A proline set within a helix was the most distinctive residue of the site on the target, an EthD domain-containing protein from Fonsecaea. All structures here, and every gain or loss in binding, were computed, and none was checked by experiment.

Target sequence: MAQQHAVKLILFFKRKPGISPVEFEDYYEKNHVPLIEQLFPSCIQRYTRNYIQQESAIEGRAGGSDEAFSDVMTEVWFETEADFADFQHRLADPAIQGPLFADEANFIDRSTIKFYVVREKSSQYKG

Starting minibinder, 67 residues: MSEEERRERKHEEVIRLLEEGGVSKESFEILLEFYPDDNKKLAEMVEITYGPKVKNQLAEIKRILLQ

Predicted structure:
């Protein structure tokens, strides 16, 4: 069933130079995800990471690229506008920014981070 | 030895211990920018940020920062 949410963010970023896609995914899942859960303990409804495969060719469509513009697309959902406001308030707090930005530097090229607030629409298919 | 030199040596040793656990010098330098003159707070933030990753080094890192 589709989840109800008030706000959804998507983020794109590339891995830190000198680490592999496997190292990037391993660090993100084992280190950064737990830190995010600790820093934002009550405002995130759902948190997903979509690791972009370097060979994303699809038969029948031209234009697959040898270089993806991002190594990941991360999704964050907030159930209410108040939850999103709490997230933004925490994100502006130096006590949250310090750990967050410092840990990003362990695996992310921080110059490549893009954020987008999106309106999610879905279609229901087979099932 | 000057106080500045002692502080710099502390940070260099902390960086070495962090790097043993896979934390980059760049990561610690960012964290330090948030707590440049408060080693008690810095020790708390190192534990929050890196604790699970540097569990074998954490006690020594905290000892160095708090001495």
């Amino acid at each position: 069933m589709a989840q109800q949410h008030a706000v959804k963010l998507i983020l794109f970023f590339k891995r830190k130079p000198g680490i592999s896609p496997v190292e990037f995914e391993d660090y993100y899942e084992k280190n950064h995800v737990p830190l995010i859960e600790q820093l934002f303990p009550s405002c995130i409804q759902r948190y997903t990471r979509n690791y972009i495969q370097q060979e994303s060719a699809i038969e029948g469509r031209a234009g697959g690229s040898d270089e993806a513009f991002s190594d990941v697309m991360t999704e964050v959902w907030f159930e209410t506008e108040a939850d999103f406001a709490d997230f933004q308030h925490r994100l502006a707090d130096p006590a949250i920014q310090g750990p967050l930005f410092a840990d990003e530097a362990n695996f992310i090229d921080r110059s490549t981070i893009k954020f987008y607030v999106v309106r999610e629409k879905s279609s229901q298919y087979k099932g | 030895m000057s106080e500045e030199e002692r502080r710099e040596r502390k940070h260099e040793e902390v960086i070495r211990l962090l790097e043993e656990g896979g934390v980059s010098k760049e990561s610690f330098e960012i964290l330090l920018e948030f707590y440049p003159d408060d080693n008690k707070k810095l020790a708390e933030m190192v534990e929050i940020t890196y604790g699970p990753k540097v569990k074998n080094q954490l006690a020594e890192i905290k000892r160095i920062l708090l001495q």

The binder's Leu31 on helix 2 and Met45, Ile48 and Thr49 on helix 3 surrounded that proline, target Pro99. Binder Ile30 and Phe34 lay along the same target helix, while binder Ser24 and Ser27 hydrogen-bonded to target Asn106. Each variant was built on the running best and compared with it.

## Variant 1: position 15

Mutating isoleucine 15 to leucine was predicted to be advantageous, and the mutation was carried forward. Neither side chain on helix 1 made steady target contact, and binder Tyr35 lost its hydrogen bond to the target's Pro94 backbone. The contacts did not explain the gain, though leucine generally suits helices better.

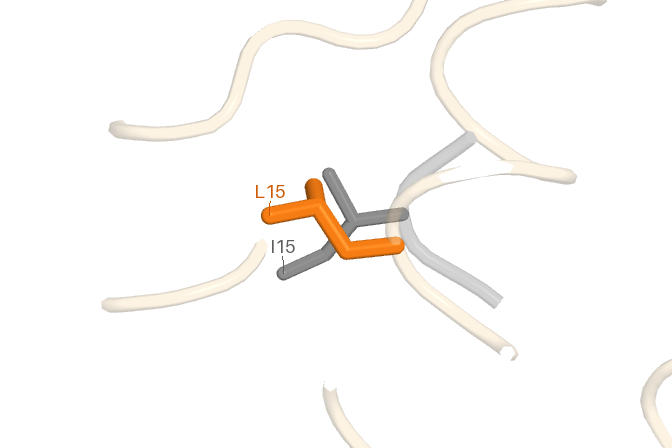
Isoleucine 15 (old side chain, gray) to leucine (new, orange), with no target residue (blue in other close-ups) near enough to draw. Only one of the repeated predictions is pictured each time, with dashes for its possible hydrogen bonds; a bond that most other predictions lack is treated as absent in the text.

## Variant 2: position 34

Phenylalanine 34 to methionine gave a poorer predicted binder. On helix 2, methionine still lay against target Pro94, Gln97 and Gly98 but lost Phe101. Although binder Tyr35 regained its hydrogen bond, a flexible chain probably covered this surface less well than a flat ring.

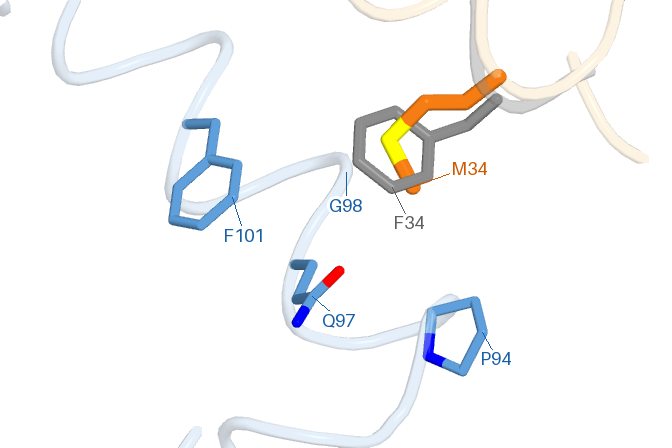
Phenylalanine 34 to methionine, with target Pro94, Gln97, Gly98 and Phe101.

## Variant 3: position 53

Lysine 53 to asparagine was predicted to be tolerated, with no clear change, and was not adopted. Lysine had rested against target Tyr27 and Asn31, which the shorter asparagine only grazed, suggesting that lysine's contacts contributed little.

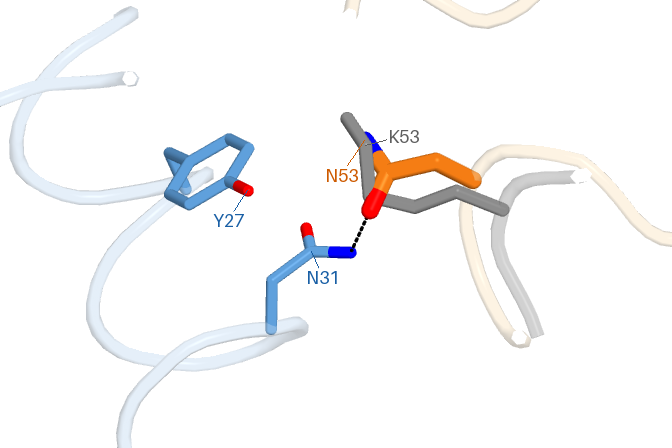
Lysine 53 to asparagine, with target Tyr27 and Asn31.

## Variant 4: position 34

With phenylalanine 34 mutated to tyrosine, predicted binding was stronger, and this became the running best. The ring stayed against target Pro94, Gln97 and Gly98, losing Phe101 but adding a hydrogen bond to Gln97, probably through its hydroxyl. Binder Ser24 and Ser27 also gained contacts with target Ala105. Since both tyrosine and methionine lost Phe101, that loss alone was unlikely to explain methionine's result.

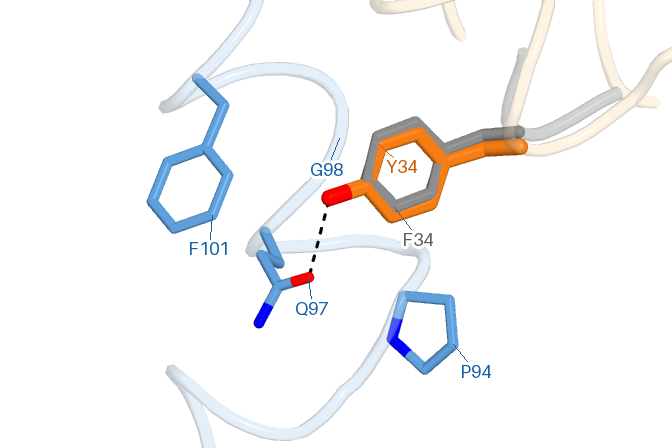
Phenylalanine 34 to tyrosine, with target Pro94, Gln97, Gly98 and Phe101.

## Variant 5: position 50

Tyrosine 50 to phenylalanine underperformed in silico. Both rings on helix 3 only brushed target Ala102 and Asn106, with phenylalanine also skimming Asp103. Binder Ser24 and Ser27 lost their Ala105 contacts, so the hydroxyl may have helped seat its neighbors.

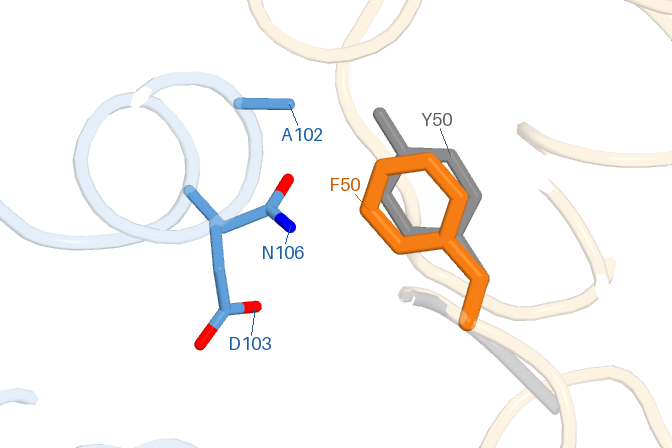
Tyrosine 50 to phenylalanine, with target Ala102, Asp103 and Asn106.

## Variant 6: position 31

Predicted binding weakened when leucine 31 was mutated to valine. Leucine had covered target Gly98, Pro99 and Ala102, whereas valine scarcely reached Ala102. Binder Met45 picked up Gly98, but such small target residues apparently needed leucine's longer reach.

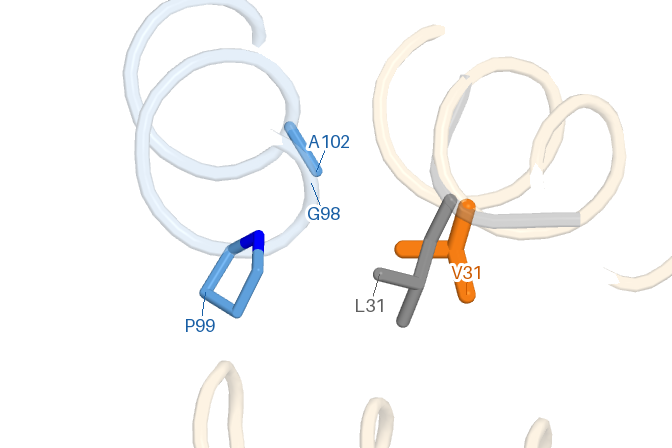
Leucine 31 to valine, with target Gly98, Pro99 and Ala102.

## Variant 7: position 30

Isoleucine 30 to lysine was predicted to be severely damaging. Isoleucine had nestled against target Phe101 and Ala102, and the variant could not be placed reliably on the target. Putting a charge on this nonpolar patch was a plausible cause.

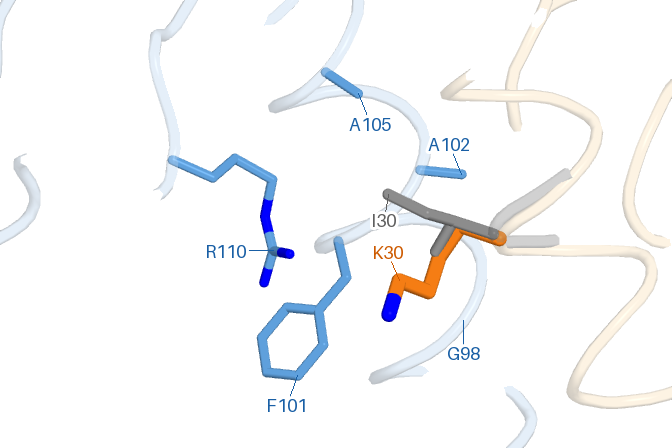
Isoleucine 30 to lysine, laid onto the earlier design's pose, with target Gly98, Phe101, Ala102, Ala105 and Arg110.

## Variant 8: position 53

Lysine 53 to phenylalanine made a much poorer predicted binder. The ring kept contact with target Tyr27 but lost Asn31. Asparagine had loosened both contacts without penalty, so the bulk of a rigid ring was the likelier problem.

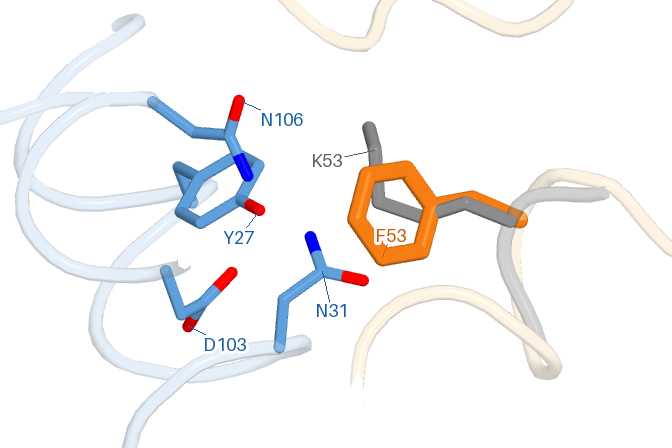
Lysine 53 to phenylalanine, with target Tyr27, Asn31, Asp103 and Asn106.

## Variant 9: position 24

Serine 24 to glycine left predicted binding about the same and was not kept. This loop residue lost its side-chain hydrogen bonds to target Asn106 and the Ala105 backbone. Its own backbone still bonded to Asn106, which seemed to be enough.

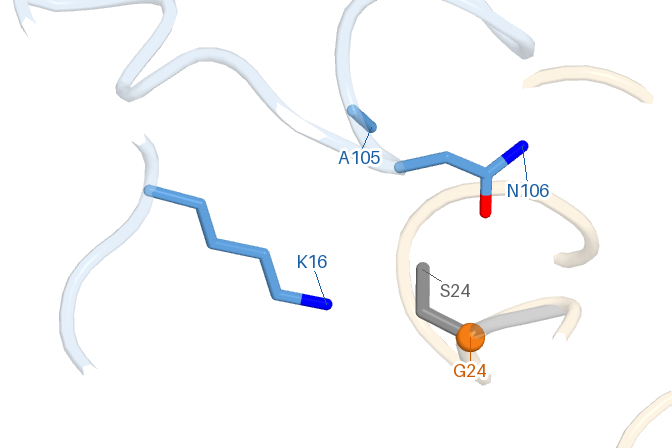
Serine 24 to glycine, with target Lys16, Ala105 and Asn106.

## Variant 10: positions 24 and 53

Serine 24 to threonine, together with lysine 53 to isoleucine, outperformed the running best in silico, and both were carried forward. Threonine preserved serine's hydrogen bonds to target Ala105 and Asn106, and isoleucine sat against target Tyr27 and Asn31 as lysine had. Branched side chains might have held these contacts more firmly, but neither mutation was tested alone, so neither could be credited.

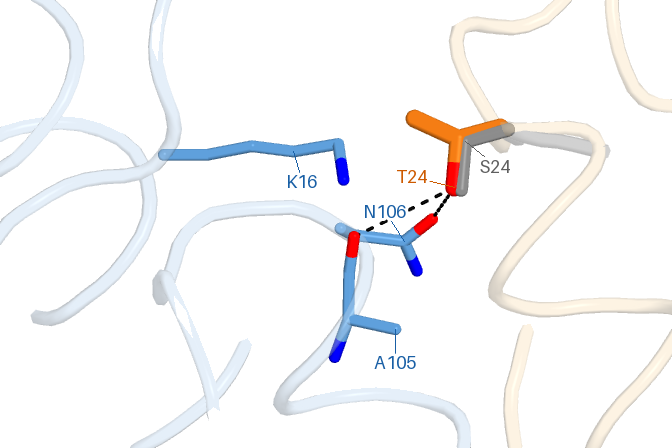
Serine 24 to threonine, with target Lys16, Ala105 and Asn106.

## Variant 11: position 27

Predicted binding was far weaker after serine 27 was mutated to alanine. From helix 2, serine had hydrogen-bonded to target Asn106 and the Ala102 backbone and touched Ala105. Alanine merely leaned on Asn106, and binder Thr24 lost its bond to Ala105. New hydrogen bonds from binder Gly22 and Tyr50 apparently could not replace the hydroxyl.

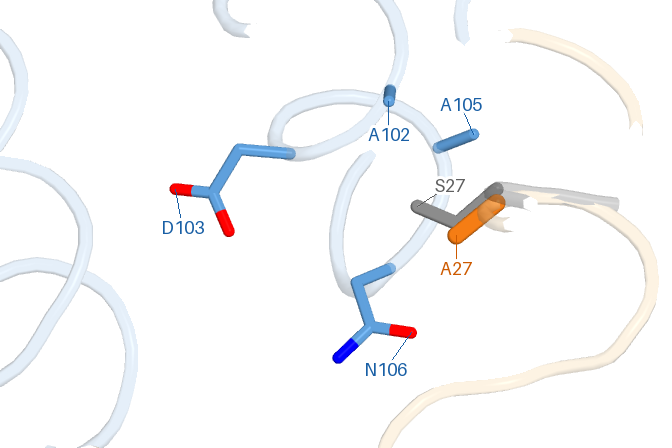
Serine 27 to alanine, with target Ala102, Asp103, Ala105 and Asn106.

## Variant 12: positions 27 and 48

Combining serine 27 to alanine with isoleucine 48 to leucine was predicted to be highly damaging. The serine's hydrogen bonds vanished again. Leu48 still touched target Pro99, but binder Leu31 no longer did. The alanine alone had caused a large drop, leaving the effect of Leu48 unclear.

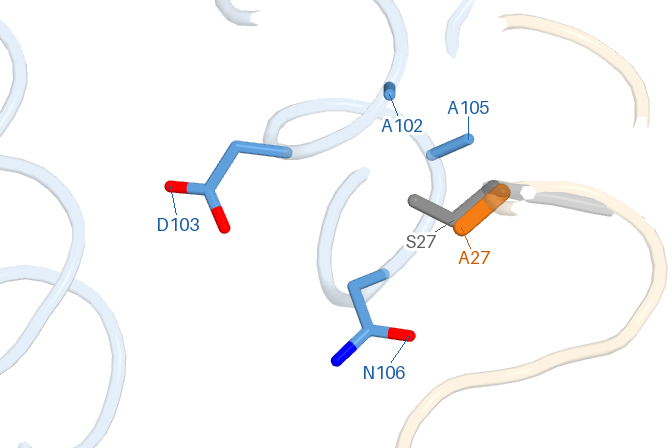
Serine 27 to alanine, with target Ala102, Asp103, Ala105 and Asn106.

## Variant 13: position 50

Tyrosine 50 to phenylalanine, now on the newer running best, was again a poorer predicted binder. The ring pressed more closely on target Ala102, and binder Ser27 gained a bond to the target's Asn106 backbone. However, binder Thr24 and Ser27 lost target Ala105, again suggesting an indirect role for the hydroxyl.

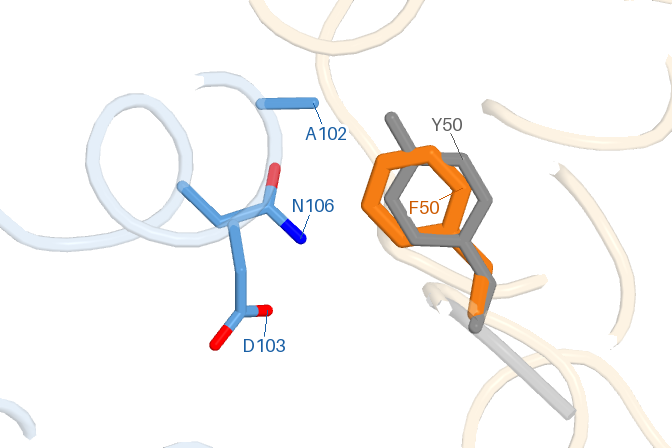
Tyrosine 50 to phenylalanine, with target Ala102, Asp103 and Asn106.

## Variant 14: position 30

Isoleucine 30 to valine was predicted to be damaging. Valine still met target Phe101 and Ala102, but binder Thr24 lost its bond to target Ala105. With one carbon fewer, valine probably filled the nonpolar patch less completely.

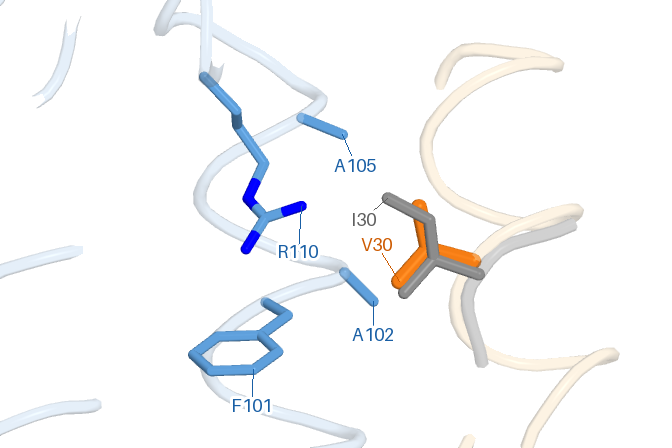
Isoleucine 30 to valine, with target Phe101, Ala102, Ala105 and Arg110.

## Variant 15: positions 40 and 50

Lysine 40 to glutamate plus tyrosine 50 to phenylalanine underperformed in silico. Position 40 on helix 3 had no lasting target contact with either charge. Phe50 settled against target Ala102, and binder Thr24 lost its bond to target Ala105, as with Phe50 alone, which could account for the decline.

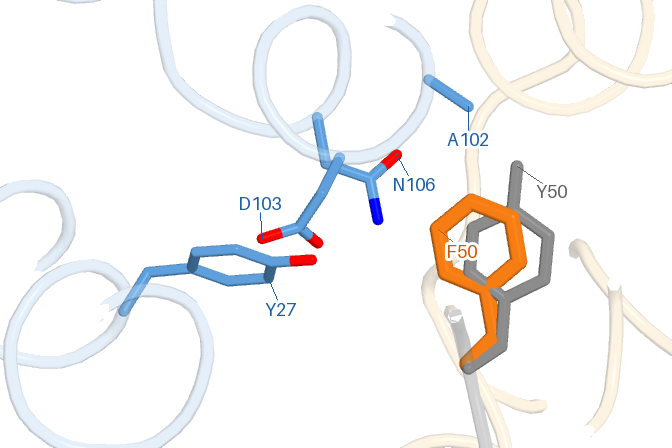
Tyrosine 50 to phenylalanine, with target Tyr27, Ala102, Asp103 and Asn106.

## Variant 16: position 12

Glutamate 12 to arginine was predicted to be neutral, and the running best stood. Neither residue on helix 1 engaged the target, which probably explained why reversing the charge mattered so little.

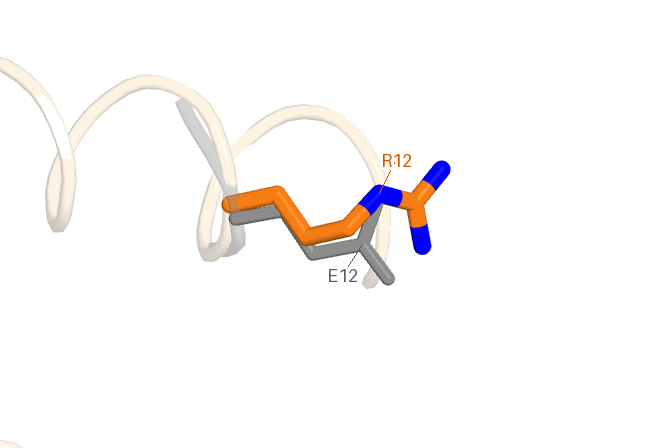
Glutamate 12 to arginine, with no target residue near enough to draw.

## Variant 17: position 35

Tyrosine 35 to arginine weakened predicted binding. The loop tyrosine had lightly touched target Pro94 and Ala95, while arginine held no stable contact. So small a loss explained little, though the ring may also have supported the binder's loop.

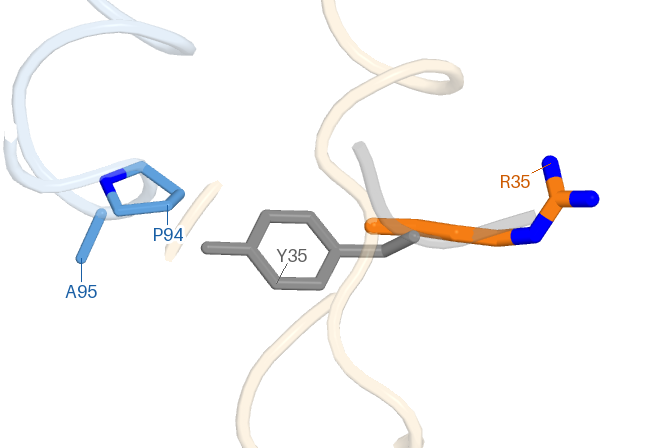
Tyrosine 35 to arginine, with target Pro94 and Ala95.

## Variant 18: positions 22 and 27

Glycine 22 to arginine with serine 27 to threonine gave a far poorer predicted binder. Loop residue Gly22 had grazed target Asn106, to which binder Ser27 was hydrogen-bonded, and the variant yielded no dependable binding arrangement. Either larger side chain might have crowded this spot, but their effects could not be separated.

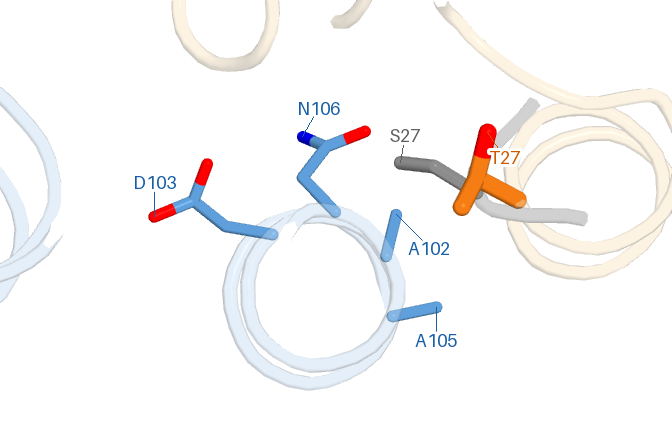
Serine 27 to threonine, with target Ala102, Asp103, Ala105 and Asn106.

## Variant 19: position 49

Threonine 49 to tyrosine underperformed badly in silico. Threonine had sat against target Pro99, but the binder now took a different position, with tyrosine against target Leu91 and Phe101. The ring was probably too large for the original fit.

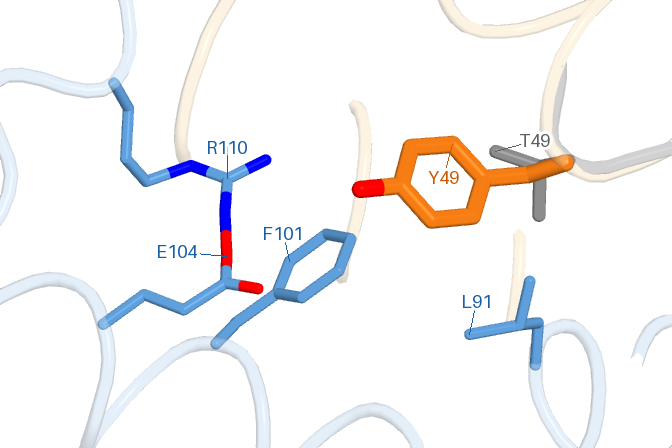
Threonine 49 to tyrosine, with the old binder laid onto the new pose and target Leu91, Phe101, Glu104 and Arg110.

## The resulting design

Variant 10 was the overall best, carrying Leu15, Thr24, Tyr34 and Ile53. It was a far better predicted binder than the start, and its interface was modelled with confidence. That interface also included a salt bridge from binder Glu26 to target Lys16.

Final sequence: MSEEERRERKHEEVLRLLEEGGVTKESFEILLEYYPDDNKKLAEMVEITYGPIVKNQLAEIKRILLQ

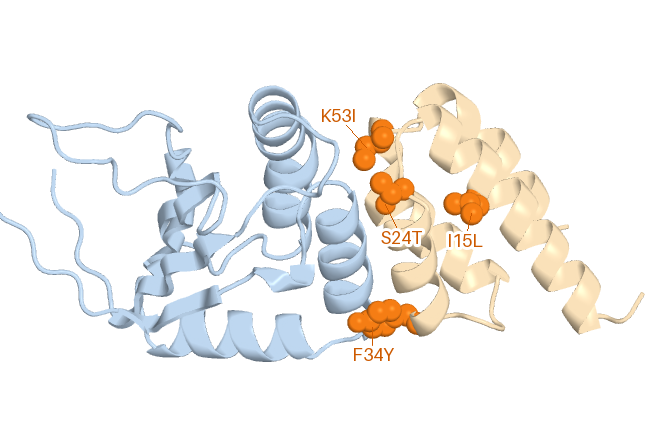
The whole final complex, with the target pale blue, the binder pale orange and side chains that differ from the start as orange spheres.

## What the target wanted

The predictions favored close nonpolar cover of the target helix around Pro99: binder Ile30 on Phe101 and Ala102, Leu31 across Gly98, Pro99 and Ala102, and Met45, Ile48 and Thr49 around the proline. Polar anchors flanked this patch, with binder Tyr34 bonding to target Gln97, and binder Ser27 to target Asn106 and the Ala102 backbone. Binder Thr24 and Ile53 were favored as a pair, although both positions tolerated smaller residues. Tyrosines at binder positions 35 and 50 and leucine at 15 were preferred despite little or no target contact.

The predictions argued against shortening binder residues 30 or 31, placing lysine at 30, losing the ring at 34, removing the hydroxyl at 27 or 50, and putting an aromatic ring at 49 or 53.